Substitutions in a minibinder against the fungal protein 23674_t:CDS:1

The target is 23674_t:CDS:1 from Fungi incertae sedis, or possibly one domain of it: MFSTRRQLEKRTGKSGTPRKVKSYDFNRLEYLQQLVTEYQDTRDQEAKYQILANLVNFAYDPINYNWLWQLNVVDLFLDTLTESDEKLKEFGLGGLCNLCLEKRNKEHIINYDGVPLIIQCLHDKNEEIMLSAITTLMFLLTDNEENEDILSESVKKRLEHLAQLENKRLKNLATIFLQDYFSKT

The starting design is a 64-residue minibinder: SIEDTDLDELAEVDVPDGGRTFEEAAEEAIAELKKKGVKSASAIQRPGRDSITVYLRPVYEGDQ

Here is the predicted structure of the unmutated complex.
Amino acid sequence: MFSTRRQLEKRTGKSGTPRKVKSYDFNRLEYLQQLVTEYQDTRDQEAKYQILANLVNFAYDPINYNWLWQLNVVDLFLDTLTESDEKLKEFGLGGLCNLCLEKRNKEHIINYDGVPLIIQCLHDKNEEIMLSAITTLMFLLTDNEENEDILSESVKKRLEHLAQLENKRLKNLATIFLQDYFSKT
Amino acid sequence: SIEDTDLDELAEVDVPDGGRTFEEAAEEAIAELKKKGVKSASAIQRPGRDSITVYLRPVYEGDQ
């Protein structure tokens, strides 16, 4: 993981004094905590969008998973799924998609009623939300291929509808889901 | 199949016999996408298959 420390220094573009990057662990955890706190405190909607987008980007990299777990970021993302603001929902679901392959986050999403919220996102009109919902549901089935809420007739019917749409990514993704989890052949 | 894949679509990669693990095949597939300018992708083994699907993931403006 030593390449991760070098990458963090390159991303920040810093090598200043007195606070050269001393340890990415301390700097990153403190920064992520500040993002979480500001997200919860700000009333500036554009700041909320930018903070969520940053958290989603950090959630892609497994080096951040322990810090994001410690800060309960998975719950912050889950909370966006009930928002009327489509950008918050899109970012939060994208963040869940990035986190959910990690076992602790996957189990948390399943055990804290995240699955019904993600299934509801299959019915969104925003194509990026639908894509992230399909992808997240498939990731949640990894090592959990008997989840009855995901492998339901209602989800199957929705995926069959999505597989008929003009959007190539939706069609392809829904088709793969049906083939891998709903095919009897 | 990655070399022929439209960047707006999913990629499927076979994991042939020969001792290569799923993780090794996924790392190789992601490395190939990075050469093509893809900045973020996730890979998952298709259940009951010797293949993976690679999903393009969004990267937003801001910190990473």

The site is mostly helical. It includes target Ala53, Val56, Asn57, Tyr60 and Phe91, a hydrophobic patch around Met138, Phe139 and Leu173, and the charged Lys168 and Asp180. All structures and binding effects are computed rather than measured. Each trial modifies the working design, the best one so far, and substitutions always refer to the binder.

Trial 1 makes Val59Pro at a loop residue that grazes target Asn57. Predicted affinity stands below that of the working design. The variant cannot be placed reliably on the target; proline may restrict the loop unfavorably.

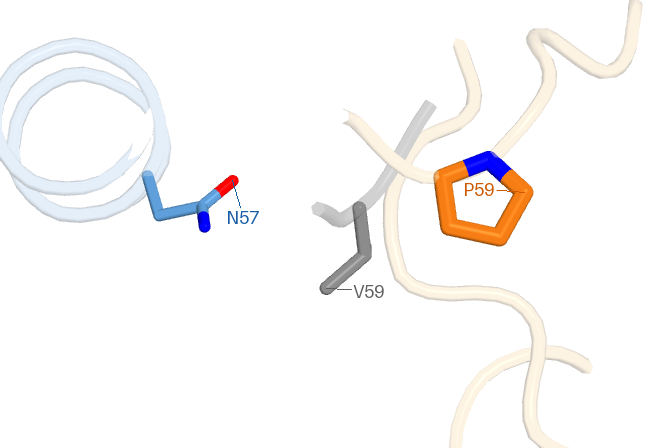
Val59Pro beside target Asn57, with the old side chain gray, the new one orange and target residues blue. Only one of the repeated predictions is pictured each time, with dashes for its possible hydrogen bonds; the discussion ignores those that don't recur across predictions.

Trial 2 makes Asp8Glu, lengthening a loop residue in marginal contact with target Arg169. Modelled binding strength seems level with the working design, so Asp8 stays. The binder shifts and its Arg57 gains a hydrogen bond to the target Gly94 backbone. Glu8 only brushes target Lys168, Arg169 and Asn172, probably too lightly to matter.

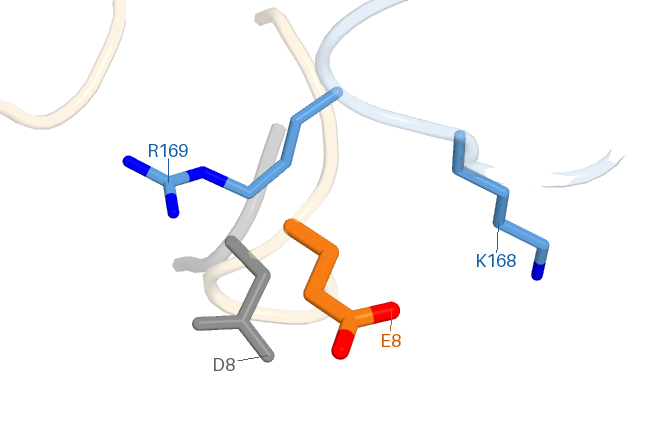
Asp8Glu with target Lys168 and Arg169.

Trial 3 makes Leu56Trp at a third-strand position with no persistent target contact. The substitution appears inconsequential for predicted binding and is not kept. Trp56 also makes no lasting contact, which likely explains the tolerance, although the binder shifts and exchanges some contacts elsewhere.

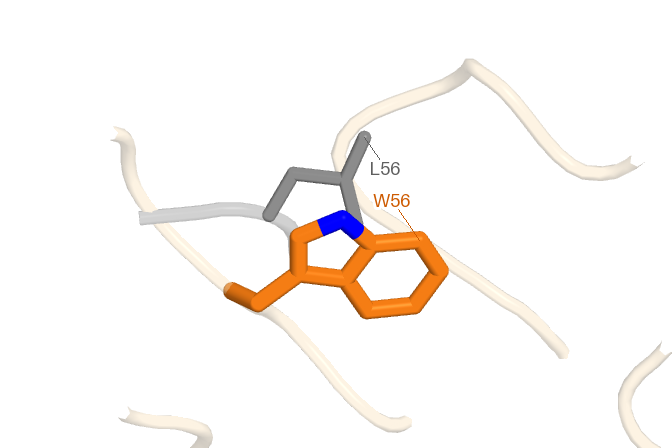
Leu56Trp, with no target residue near enough to draw.

Trial 4 makes Ala41Phe in the second strand, where the alanine backbone hydrogen-bonds to target Tyr60. Computed affinity falls below that of the working design. No dependable binding geometry emerges, but a bulky ring may obstruct the close approach that this bond requires.

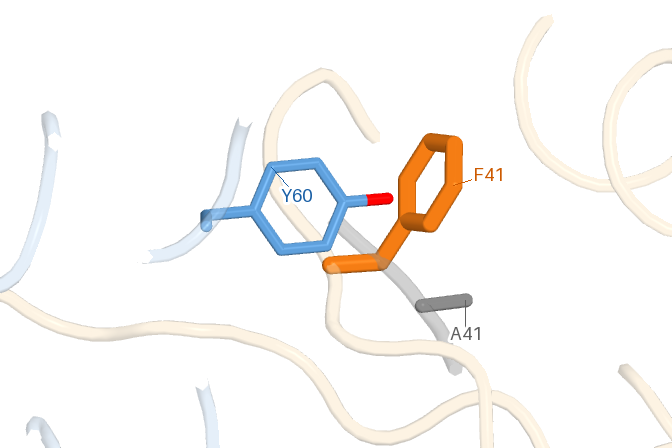
Ala41Phe, laid onto the earlier design's pose, with target Tyr60.

Trial 5 makes Tyr60Lys. The binder's own Tyr60, in a loop, rests against target Ala53, Val56 and Phe91, and its backbone hydrogen-bonds to target Asn57. Predicted binding strength is far lower than for the working design. The bound arrangement is uncertain, but a flexible, charged lysine is presumably a poor substitute for a ring on this nonpolar surface.

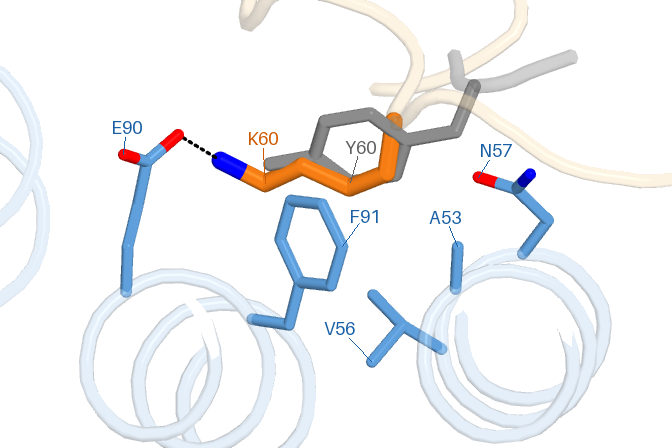
Tyr60Lys with target Ala53, Val56, Asn57, Glu90 and Phe91.

Trial 6 makes Ser40Gln at a loop residue lying against target Tyr60. It appears strongly beneficial to predicted binding and joins the working design. Gln40 meets the same tyrosine, and binder Arg57 gains a hydrogen bond to the target Gly94 backbone. That bond also arose without benefit in trial 2, so a likelier reason is that the longer side chain and its amide cover the ring better.

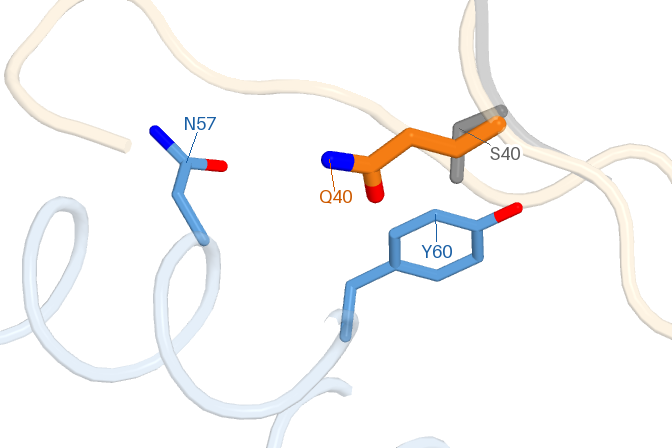
Ser40Gln with target Asn57 and Tyr60.

Trial 7 makes Gln40Phe/Arg57Pro. Both original loop residues touch target Tyr60, and Arg57 also contacts target Cys97 and hydrogen-bonds to Asn98 and the Gly94 backbone. Expected affinity stands below that of the working design. Both new residues touch target Tyr60, but the arginine's hydrogen bonds vanish, and in the shifted complex binder Tyr55 leaves target Met138 and Leu173. These losses may outweigh new contacts elsewhere, though neither substitution is isolated.

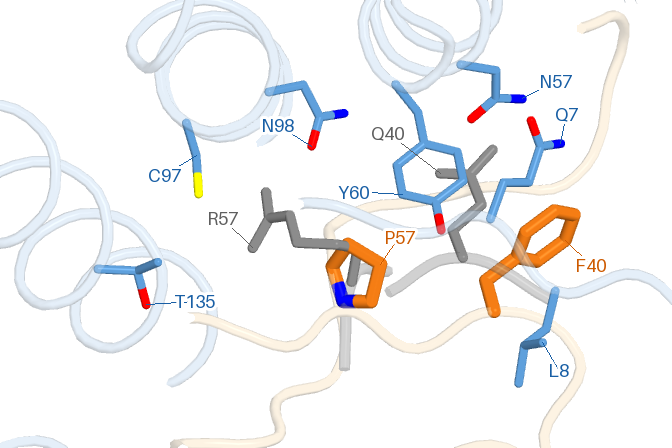
Gln40Phe/Arg57Pro with target residues including Tyr60, Cys97 and Asn98.

Trial 8 makes Glu9Lys/Ile44Asn. Glu9, in a loop, lightly touches target Lys168 and Arg169, while Ile44, in the second strand, sits against target Phe139. Modelled binding strength seems far lower than for the working design. The variant has no reliable placement. Charge repulsion at position 9 and lost hydrophobic contact at position 44 are both plausible causes.

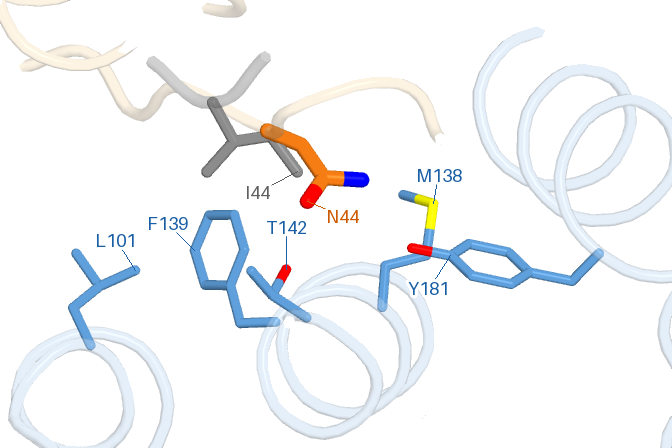
Ile44Asn with target Leu101, Met138, Phe139, Thr142 and Tyr181.

Trial 9 makes Tyr60Phe/Gln64Arg, altering the ring on target Ala53, Val56 and Phe91 and the terminal residue against target Asn57. The pair appears detrimental to predicted binding. Phe60 retains the tyrosine's contacts, and Arg64 forms a salt bridge with target Glu38 and a backbone hydrogen bond with Tyr31. However, the binder shifts, and its Glu61 and Asp63 lose hydrogen bonds to target Gln50 and Tyr31, respectively. Either the rearranged tail or the missing hydroxyl could be responsible.

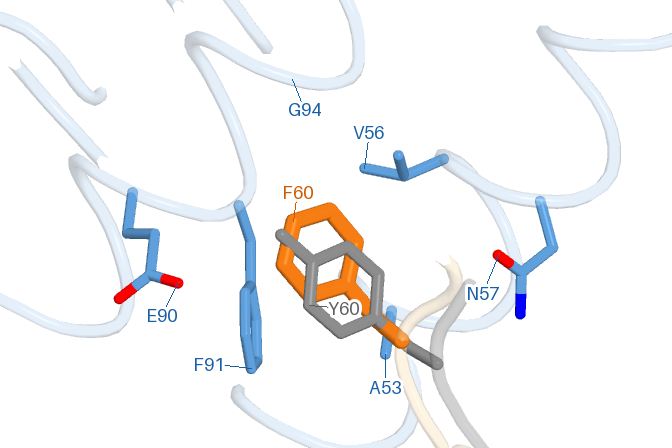
Tyr60Phe with target residues including Ala53, Val56, Glu90 and Phe91.

Trial 10 makes Gln40Leu/Ile44Leu, at residues that contact target Tyr60 and Phe139, respectively. Computed affinity stands far below that of the working design. Both leucines keep those partners, while binder Arg49 loses its salt bridge to target Asp180. The contacts do not readily explain so large a drop; loss of the amide or altered side-chain shape may contribute.

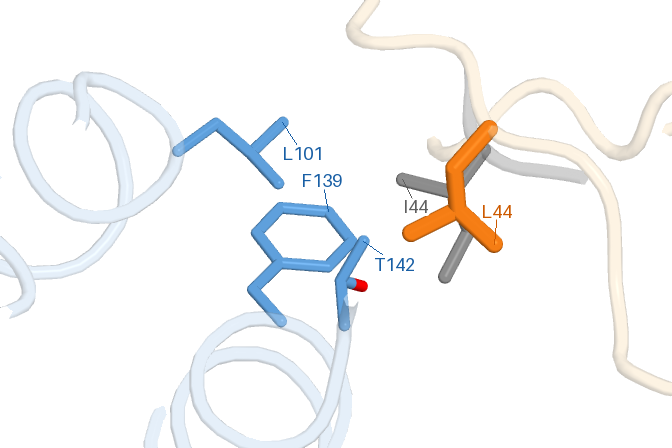
Ile44Leu with target Leu101, Phe139 and Thr142.

Trial 11 makes Gln40Val alone, again opposite target Tyr60. Predicted binding strength is far lower than for the working design. Val40 still touches the ring, but the binder moves, breaking the links from its Ala41, Arg46 and Arg49 to target Tyr60, Gln179 and Asp180, respectively. Together with the serine, phenylalanine and leucine variants, this suggests that position 40 needs both reach and a polar end.

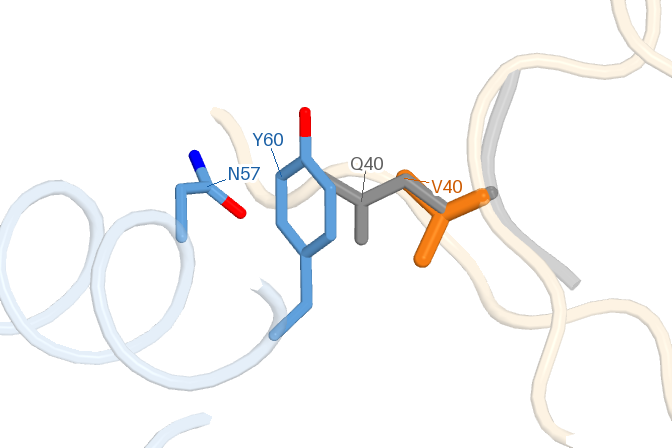
Gln40Val with target Asn57 and Tyr60.

Trial 12 makes Tyr60Leu/Gly62Tyr, replacing the ring on target Ala53, Val56 and Phe91 and a loop glycine that skims target Gln50, Asn54 and Asn57. The pair appears detrimental to modelled binding. Leu60 preserves the old contacts, and Tyr62 hydrogen-bonds to target Glu46 and touches Tyr49, Gln50, Lys87 and Phe91. Binder Glu61 and Asp63 nevertheless lose hydrogen bonds, so the added bulk may displace the tail, although the leucine could also be at fault.

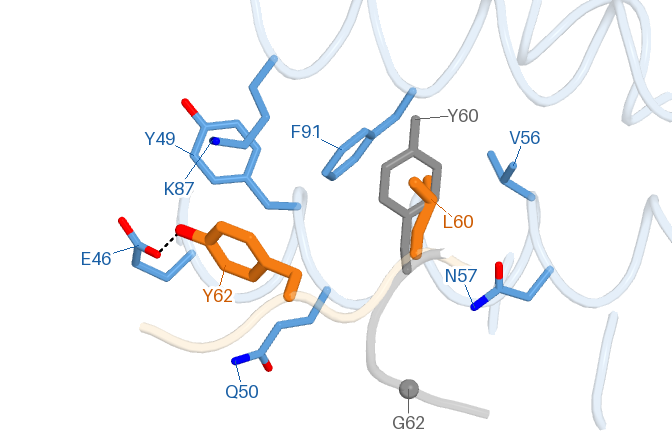
Tyr60Leu/Gly62Tyr with target residues including Glu46, Tyr49, Gln50, Val56 and Phe91.

Trial 13 makes Glu12Ala/Tyr55Phe. Glu12, in the first strand, touches target Ile176, and Tyr55, in the third, lies among target Thr135, Met138, Phe139 and Leu173. Predicted affinity stands far above that of the working design, and both substitutions are carried forward. Phe55 keeps the same neighbors, and binder Ala11 and Ala12 gain backbone hydrogen bonds to target Asn172. Binder Tyr60 gains a hydrogen bond to target Glu90, while binder Arg46 loses one to target Gln179. Removing a charge and a hydroxyl probably eases burial against nonpolar residues, but the two contributions cannot be separated.

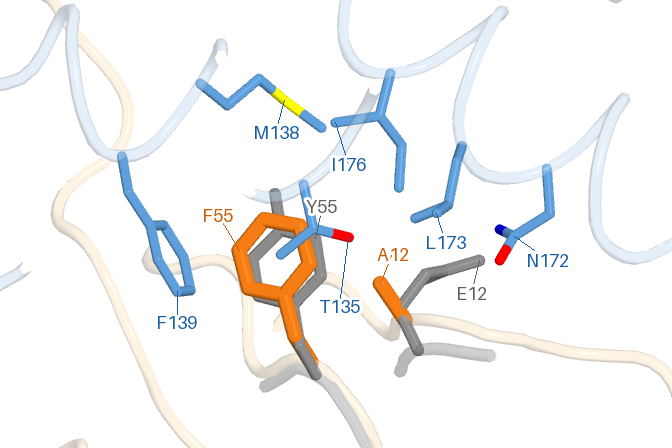
Glu12Ala/Tyr55Phe with target Thr135, Met138, Phe139, Asn172, Leu173 and Ile176.

Trial 14 makes Arg46Lys/Arg49Glu at loop residues that both form salt bridges with target Asp180. Computed binding strength seems level with the working design, which keeps its arginines. The binder shifts, and Lys46 maintains a bridge while Glu49 has no stable partner. One positive charge beside target Asp180 may therefore suffice.

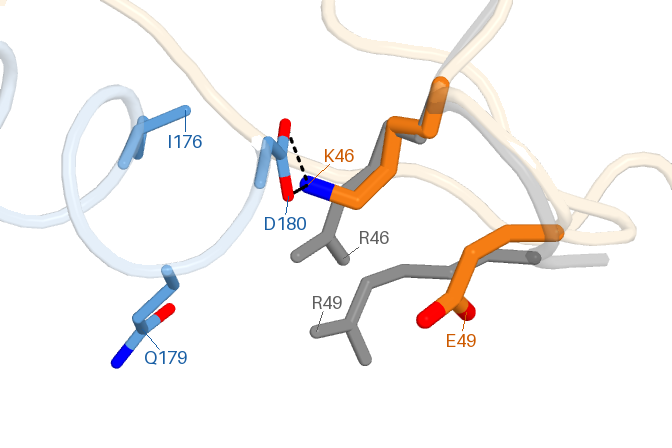
Arg46Lys/Arg49Glu with target Ile176, Gln179 and Asp180.

Trial 15 makes Ser42Val at a second-strand residue against target Phe139. It appears inconsequential for predicted binding and is not retained. Val42 keeps that contact and adds target Arg11. As the binder shifts, its Ile44 trades target Thr142 for Leu101, and such gains and losses may roughly cancel.

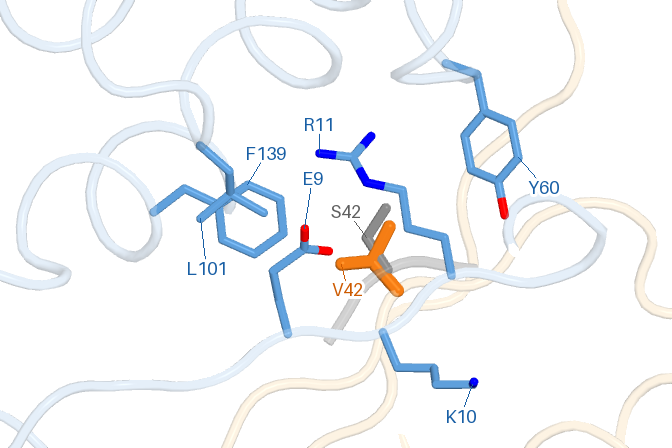
Ser42Val with target residues including Arg11, Leu101 and Phe139.

The best design overall carries Glu12Ala/Ser40Gln/Tyr55Phe, has a confidently modelled interface and is predicted to bind far better than the start: SIEDTDLDELAAVDVPDGGRTFEEAAEEAIAELKKKGVKQASAIQRPGRDSITVFLRPVYEGDQ

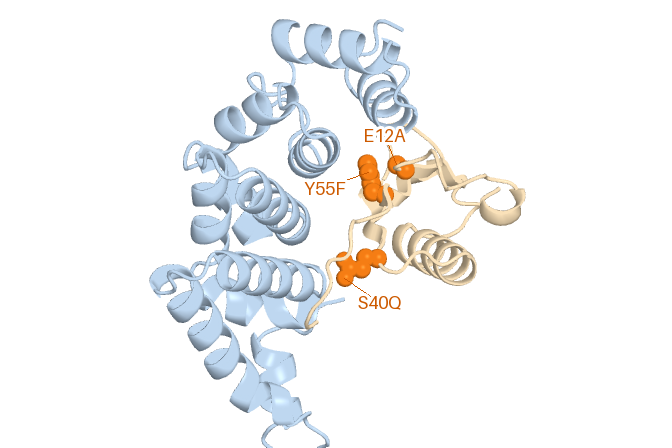
The final complex, with the target pale blue, the binder pale orange and side chains that differ from the start as orange spheres.

The predictions favor a binder with glutamine at position 40 against target Tyr60, and tyrosine at position 60, whose ring covers target Ala53, Val56 and Phe91 while its hydroxyl can reach Glu90. They also favor Phe55 on the hydrophobic patch combined with a small, uncharged Ala12 near target Asn172. Support likely comes from binder Ile44 on target Phe139, binder Arg57 at target Gly94 and Asn98, a positive residue at position 46 facing target Asp180, and the hydrogen bonds of the binder's Glu61 and Asp63. Positions 8, 42, 49 and 56 tolerate the replacements tried.

The predictions disfavor short or hydrophobic side chains at binder position 40, a bulky ring at 41, proline at 59 and lysine at 60. On the weaker evidence of paired substitutions, they also argue against lysine at 9, asparagine at 44, proline at 57, and larger tail residues that gain contacts at the expense of existing hydrogen bonds.